Designing a nanobody against a YozE SAM-like domain

The target was the YozE SAM-like domain-containing protein from Amnibacterium.

Target sequence: MATLTFPEWLSEQQDRGDEVAAFAKEVAHLTDFPESGGKAIYDGYFETALPALRTVFERAWEEFAAHPEPSAS

Starting nanobody, numbered sequentially rather than by an antibody scheme: QVQLVESGGGLVQAGDSLTLSCAASGRTISTYAMGWFRQHPGKEREFVASISPTGAFTYYADSVKGRFTISRDDVKNMVYLQMNSLKPEDTAVYYCAANDGGIGTTRAELYDYWGQGTQVTVSS

The two are predicted to dock like this:
Amino acid sequence: MATLTFPEWLSEQQDRGDEVAAFAKEVAHLTDFPESGGKAIYDGYFETALPALRTVFERAWEEFAAHPEPSAS
Amino acid sequence: QVQLVESGGGLVQAGDSLTLSCAASGRTISTYAMGWFRQHPGKEREFVASISPTGAFTYYADSVKGRFTISRDDVKNMVYLQMNSLKPEDTAVYYCAANDGGIGTTRAELYDYWGQGTQVTVSS
């Protein structure tokens, strides 16, 4: 029942076969991605990013905010 | 630390196609977002295209959308710009650029490494 940070949750999405999974793989390459925080921290990170990436970030954040907990296995 | 060298420019006629290449050396570019910019005579560099580190996300300036395609080959450490249906207004010096640690941007000032440029001239 551990609560995930956004990057931890996102790292678990890499096998979905959609744009969120592609976005998760991009974030995995970033060494300066914020390790935790609210949406405002990540809004700032993506402020100068390509429009397509900002759109997918918004979608990913909405999913994270609805289901922040890890998948049980 | 990374050096970028563009090639493939030249003189062509309107309607022709060209492929520009950007050879990277010094480091692999697999973690870099890559971009193409161009500079018209007497003007500032303008954004043309960008590709994310994994290649999953691309973005194009409206003026080239549907005609140009950016791609990357991380094994060969190369970035390409396929230019189709060239117009006289595409005449410019084309620059390859790398954004270290970013995911890609249209803002030239955020790119860390730049090539020397290759001239593309499109005659009417």
């Amino acid at each position: 029942m551990a609560t995930l940070t956004f990057p931890e949750w996102l790292s678990e999405q890499q096998d979905r076969g959609d744009e969120v999974a592609a976005f998760a793989k991009e974030v995995a390459h970033l060494t300066d991605f914020p390790e935790s925080g609210g949406k405002a921290i990540y809004d700032g990170y993506f402020e100068t990013a390509l429009p397509a990436l900002r759109t997918v970030f918004e979608r990913a954040w909405e999913e994270f905010a609805a289901h922040p907990e890890p998948s049980a296995s | 630390q990374v050096q970028l060298v563009e090639s493939g420019g030249g003189l062509v006629q309107a309607g022709d196609s060209l492929t520009l290449s950007c050879a990277a050396s010094g480091r692999t570019i697999s973690t870099y977002a890559m971009g193409w910019f161009r500079q018209h005579p007497g003007k500032e560099r303008e954004f043309v295209a960008s590709i994310s580190p994994t290649g999953a996300f691309t973005y194009y300036a409206d003026s080239v959308k549907g005609r140009f395609t950016i791609s990357r080959d991380d094994v060969k450490n190369m970035v390409y710009l396929q230019m189709n249906s060239l117009k006289p207004e595409d005449t410019a010096v084309y620059y390859c650029a790398a954004n270290d640690g970013g995911i890609g941007t249209t803002r030239a000032e955020l790119y860390d490494y730049w090539g020397q440029g290759t001239q593309v001239t499109v005659s009417s």

The structures and binding effects described here, however plausible, were computed and not measured.

The first mutant of the starting template was F57Y+G102N. In CDR2, F57 lay against target residues A22, F23, E26, L53 and V56, while G102 in CDR3 only grazed target L30. The modelled interaction got weaker, and the mutant could not be placed reliably. A tyrosine hydroxyl may have suited that largely nonpolar patch poorly, but either mutation could have been responsible.

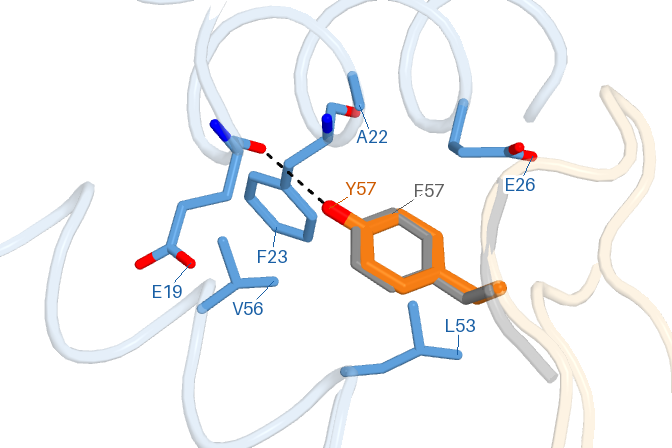
F57Y beside target A22, F23, E26, L53 and V56, with the old side chain gray, the new one orange and target residues blue. Each close-up shows one of several predicted models, with close polar atoms joined by dashes; the text counts only contacts that most of the models share.

S52K+T54S changed two CDR2 residues that hydrogen-bonded to target E26, with T54 also resting against it. This pair made the modelled interaction much weaker and left no dependable binding geometry. Although lysine complements glutamate in charge, its long side chain may not have fitted where a short serine had been. Its effect could not be separated from that of T54S.

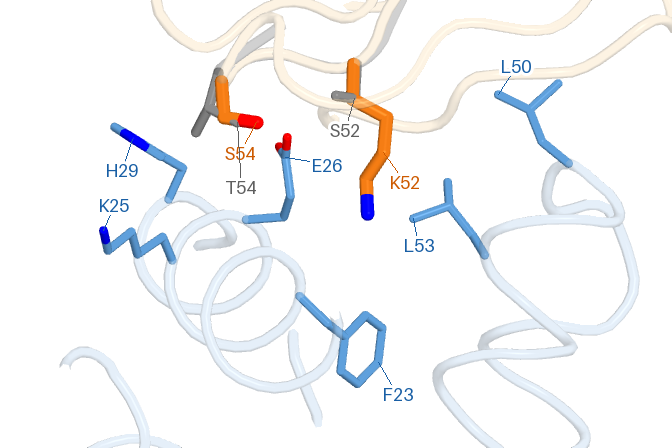
S52K+T54S, laid onto the template's pose, near target F23, K25, E26 and H29.

I103V+G104K altered CDR3, where I103 touched target E26 and L53, and the backbone of G104 hydrogen-bonded to that of target L50. The result was a weaker modelled interaction with an uncertain pose. Valine may have filled less space than was needed, or lysine may have crowded the close approach of the backbones.

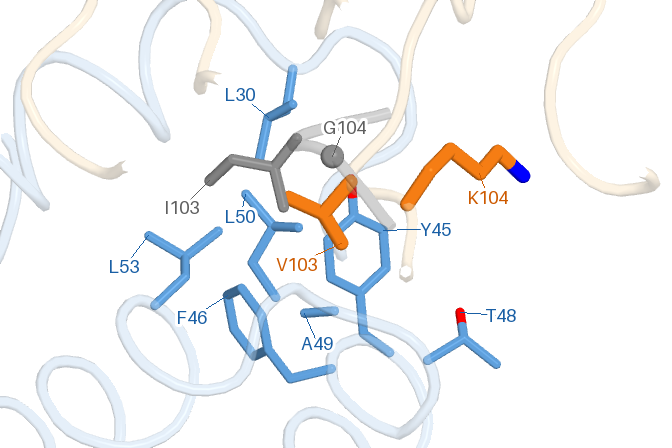
I103V+G104K among target L30, Y45, F46, A49, L50 and L53.

Y59W replaced a CDR2 tyrosine that rested on target L50 and P51. The modelled interaction got stronger, and this mutant became the template. Tryptophan kept those contacts and also reached target A52, so its broader ring system probably covered more of this nonpolar stretch, where a loop ran into a helix.

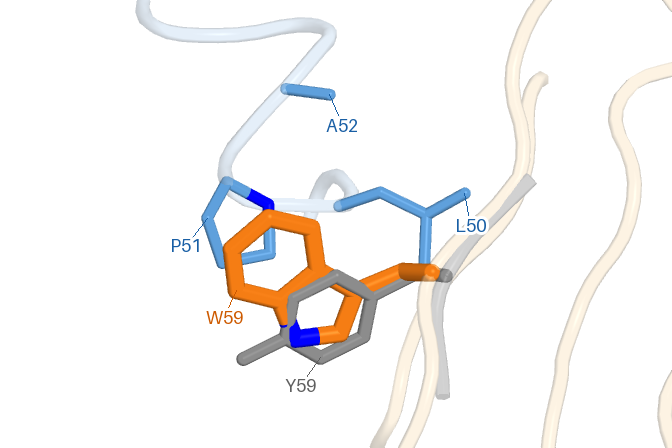
Y59W beside target L50, P51 and A52.

G102S added a small polar side chain to the CDR3 glycine at the edge of target L30. The modelled interaction stayed about the same, and the mutation was not kept. Serine also only brushed L30, suggesting that there was room for it but little to gain.

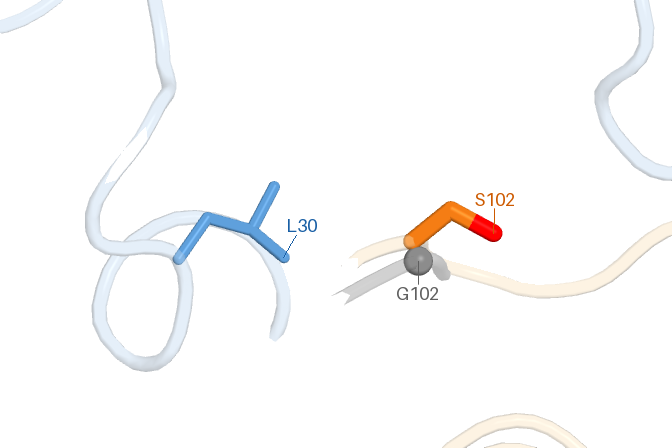
G102S next to target L30.

T58Q+I103E combined a change at CDR2 residue T58, which scarcely reached target A52, with one at I103, which contacted target E26 and L53. The modelled interaction weakened sharply. Q58 made no lasting contact, and E103 lay against target A49 and L53. A negative charge in nonpolar surroundings, close to the target's own E26, was a likely cost, although neither mutation was tested alone.

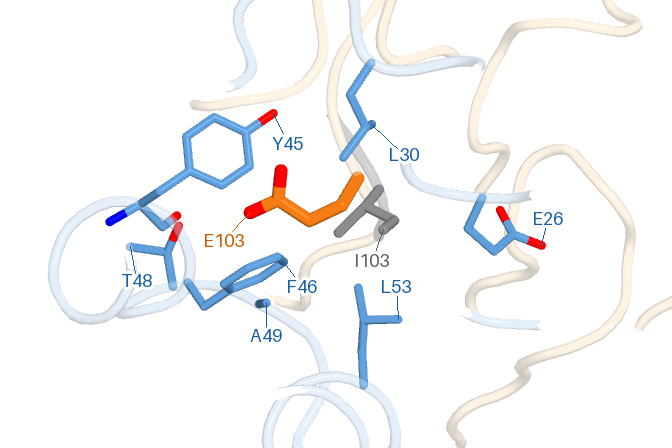
I103E among target E26, L30, Y45, F46, A49 and L53.

G102M put a longer, nonpolar side chain on the glycine bordering target L30. This weakened the modelled interaction. Methionine made only glancing contact with target L30 and T48, and the binder's W59 lost its contact with target A52. The added bulk may have shifted the nanobody without finding a pocket of its own.

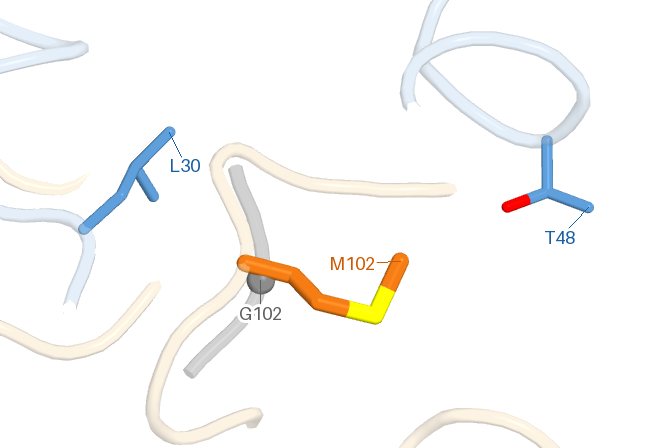
G102M near target L30 and T48.

In CDR1, T31S removed a methyl group from a threonine that lightly touched target H29. The modelled interaction was essentially unchanged, so the template kept T31. Serine had no steady contact with the target, and the methyl group had apparently contributed little.

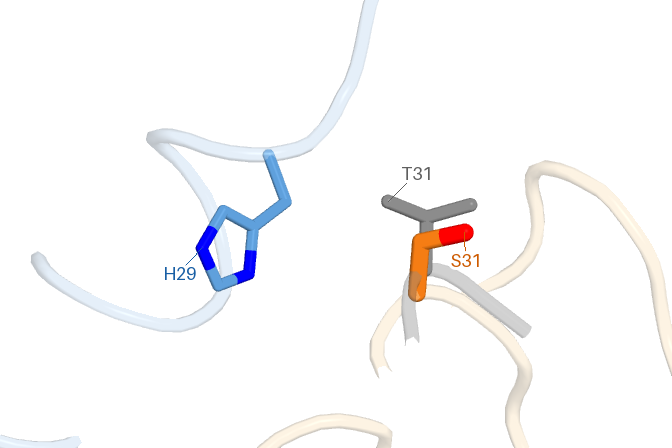
The binder's T31S near target H29.

F57H exchanged the phenyl ring lying across target A22, F23, E26, L53 and V56 for an imidazole. A much weaker modelled interaction followed, with no reliable placement of the nanobody. Histidine is smaller and more polar than phenylalanine, so it probably covered this helical surface poorly. The earlier mutant containing F57Y was also consistent with a preference for a nonpolar ring.

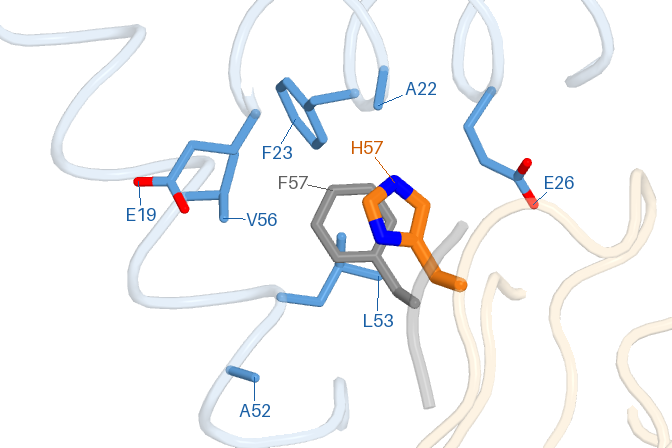
F57H beside target E19, A22, F23, E26, L53 and V56.

T54G+G55D changed neighbours in CDR2: T54 hydrogen-bonded to target E26 through both backbone and side chain, while G55 just grazed it. The modelled interaction became far weaker, and no trustworthy pose emerged. Losing the threonine side chain, placing an acid near E26 and giving up glycine's flexibility at position 55 were all possible causes.

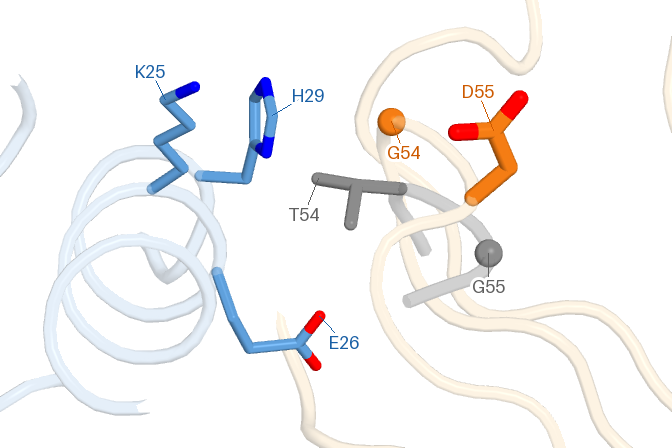
T54G+G55D near target K25, E26 and H29.

A33F enlarged a CDR1 alanine that had no steady contact with the target. With it the modelled interaction grew stronger, and the mutation joined Y59W in the template. The new ring met target L30 and L53, probably filling unused space between the proteins with nonpolar surface. Nearby contacts shifted too: the binder's T31 and P53 settled against target H29, and framework residue F47 against target L50, while the binder's I103 lost contact with target E26.

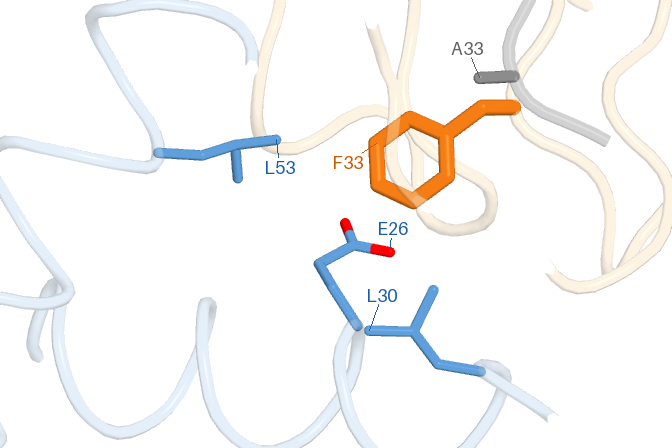
A33F beside target E26, L30 and L53.

G102S was then tried on this template, in which the glycine lay at the fringe of target L30, D32 and Y45. The modelled interaction hardly changed, and glycine was retained. Serine did form a hydrogen bond to target D32, but such a bond can be worth little when it merely replaces bonds to water.

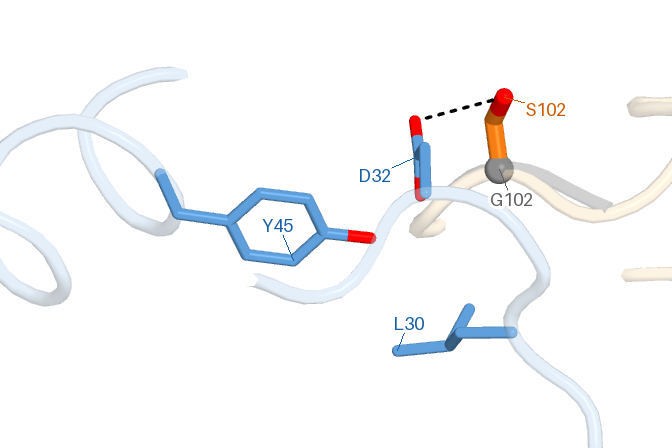
G102S near target L30, D32 and Y45.

N99E changed a CDR3 asparagine with no persistent target contact. The modelled interaction got much weaker. Glutamate made no steady contact either, yet the binder's T31, F33 and S50 lost their packing against target H29, L30 and L50, respectively. Direct contacts at position 99 did not explain this; the asparagine may have helped hold the binding loops in shape.

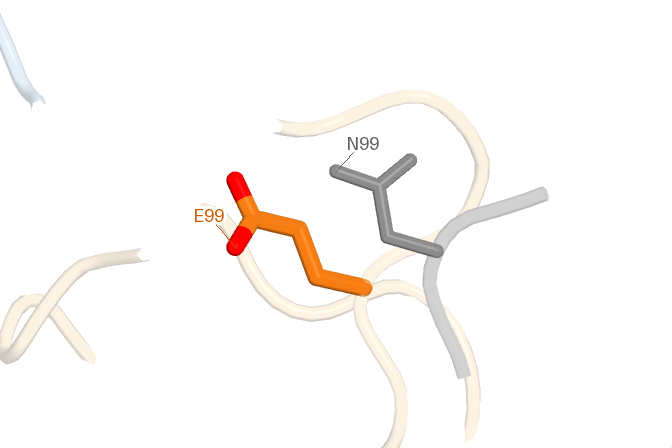
N99E, with no target residue close enough to be drawn.

T31D+T54N replaced the binder's T31, which leaned on target H29, and T54, which hydrogen-bonded to target E26. Together they strengthened the modelled interaction, and both entered the template. D31 and N54 each hydrogen-bonded to H29. N54 kept the backbone bond and packing with E26 but not the side-chain bond, while the binder's G55 and A56 gained backbone bonds to E26, with A56 also lying against it. Better polar pairing around H29 and E26 probably helped, though neither mutation could be credited alone.

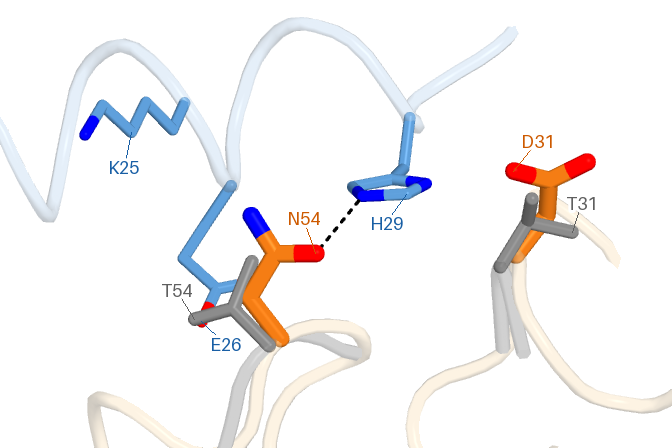
T31D+T54N beside target K25, E26 and H29.

W59V put a small branched side chain in place of the tryptophan spanning target L50, P51 and A52. The modelled interaction came out weaker. Valine reached only L50. Across valine, tyrosine and tryptophan, the results suggested that broad coverage mattered here and that nonpolar character alone was not enough.

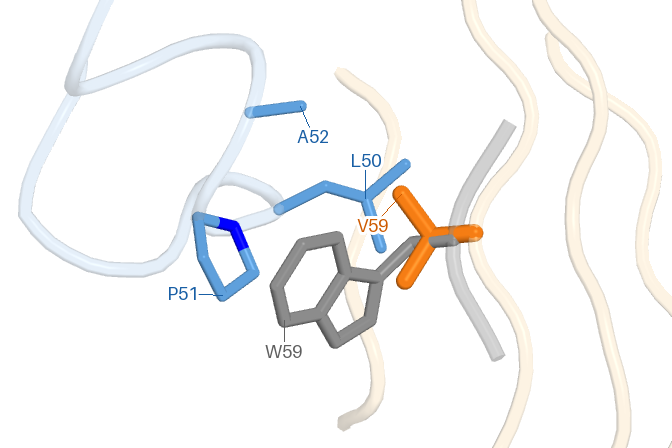
W59V beside target L50, P51 and A52.

I103D replaced an isoleucine that by now sat among target L30, Y45, F46, A49 and L53. It left the modelled interaction far weaker and the pose unresolved. Aspartate would have had to shed water to enter this hydrophobic pocket, and would have filled it poorly. That reading also fitted the earlier mutants carrying glutamate or the smaller valine here.

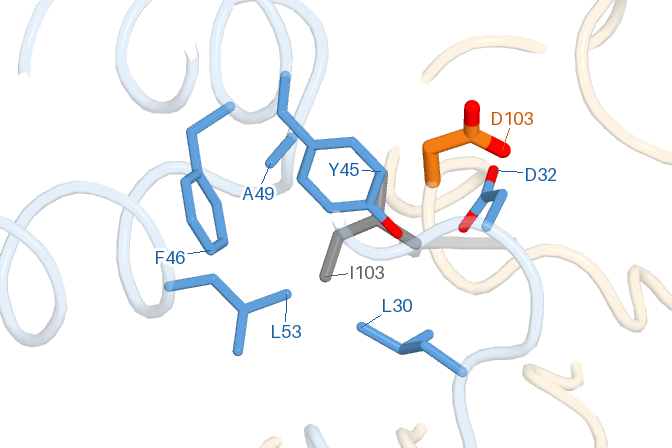
I103D, laid onto the template's pose, among target L30, Y45, F46, A49 and L53.

G101T added a branched side chain to a CDR3 glycine whose backbone hydrogen-bonded to the target's T31. The modelled interaction weakened. Threonine lost that bonding and only skimmed target L30, T31 and D32, and the binder's I103 lost contact with L30. Glycine had probably allowed a closeness or backbone shape that threonine could not match.

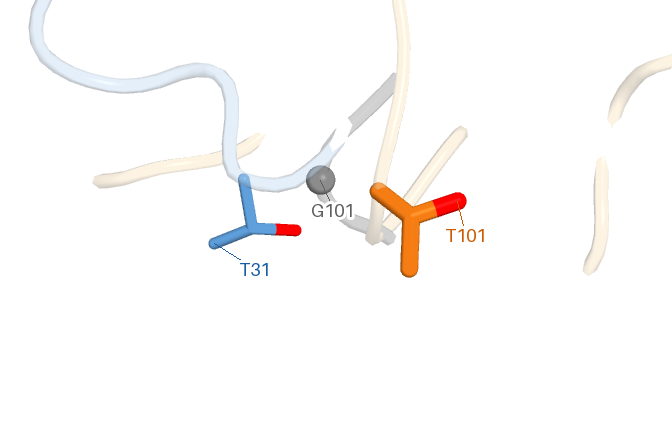
G101T next to the target's T31.

S52F placed an aromatic ring where the CDR2 serine had touched and hydrogen-bonded to target E26. The modelled interaction was much weaker, and no convincing complex was predicted. Phenylalanine lacks the hydroxyl and was probably too large for the site, much as lysine may have been in S52K+T54S.

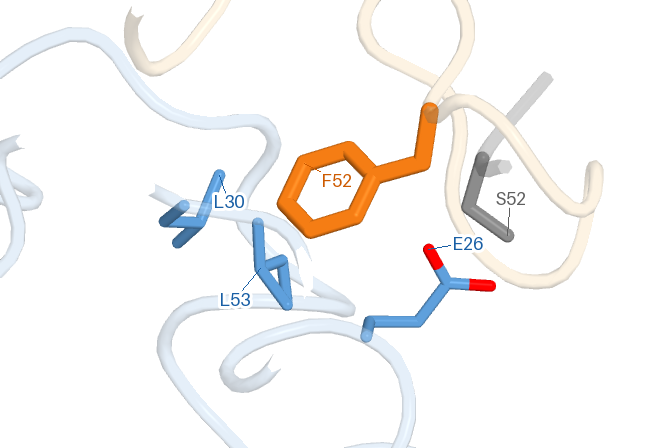
S52F near target E26, L30 and L53.

A56P+G101D changed two residues that bonded through their backbones, A56 to target E26 and G101 to target T31. The modelled interaction weakened greatly, leaving the new contacts uncertain. Proline has no backbone amide hydrogen to donate, and aspartate may have obstructed position 101 as threonine seemed to. Either or both could have accounted for the loss.

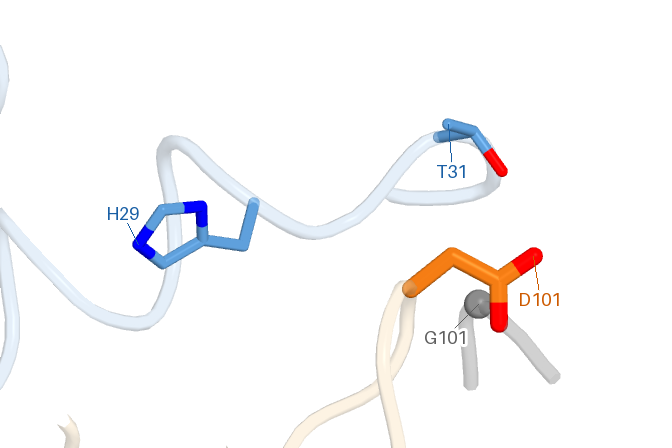
G101D near target H29 and T31.

The best design overall was the template carrying T31D+A33F+T54N+Y59W. Its modelled interaction was much stronger than that of the starting nanobody, and its interface was predicted with moderate confidence.

Final sequence: QVQLVESGGGLVQAGDSLTLSCAASGRTISDYFMGWFRQHPGKEREFVASISPNGAFTWYADSVKGRFTISRDDVKNMVYLQMNSLKPEDTAVYYCAANDGGIGTTRAELYDYWGQGTQVTVSS

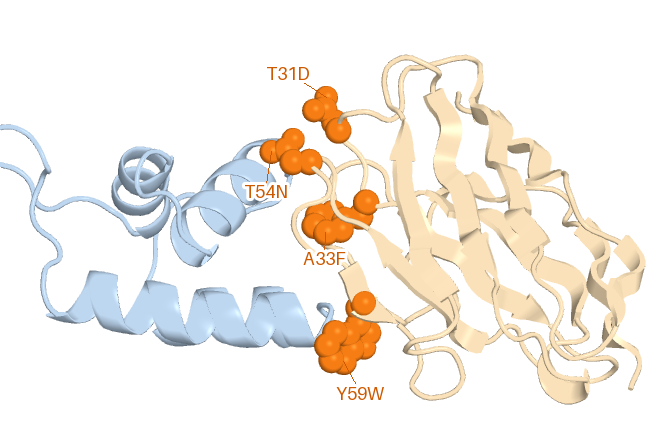
The final complex, with the target pale blue, the nanobody pale orange and the side chains that differ from the start as orange spheres.

Against this target, the predictions favored large nonpolar side chains at four binder positions: F33 against target L30 and L53, F57 across the helical surface around target F23 and V56, W59 over target L50, P51 and A52, and I103 in the pocket lined by target L30, Y45, F46, A49 and L53. They also favored short polar side chains nearby, with S52 and the CDR2 backbone bonding to target E26, and D31 and N54, tested only together, bonding to target H29. In CDR3, glycines at 101 and 104 appeared to suit close backbone pairing with target T31 and L50. The binder's T105, R107 and L110 contacted target T48 but were never varied.

The predictions argued against acids at binder positions 99 and 103, bulk at 52, 101 and 102, a more polar ring at 57 and a small side chain at 59. They favored extending nonpolar coverage where there was room, while preserving the backbone hydrogen bonds of the loops.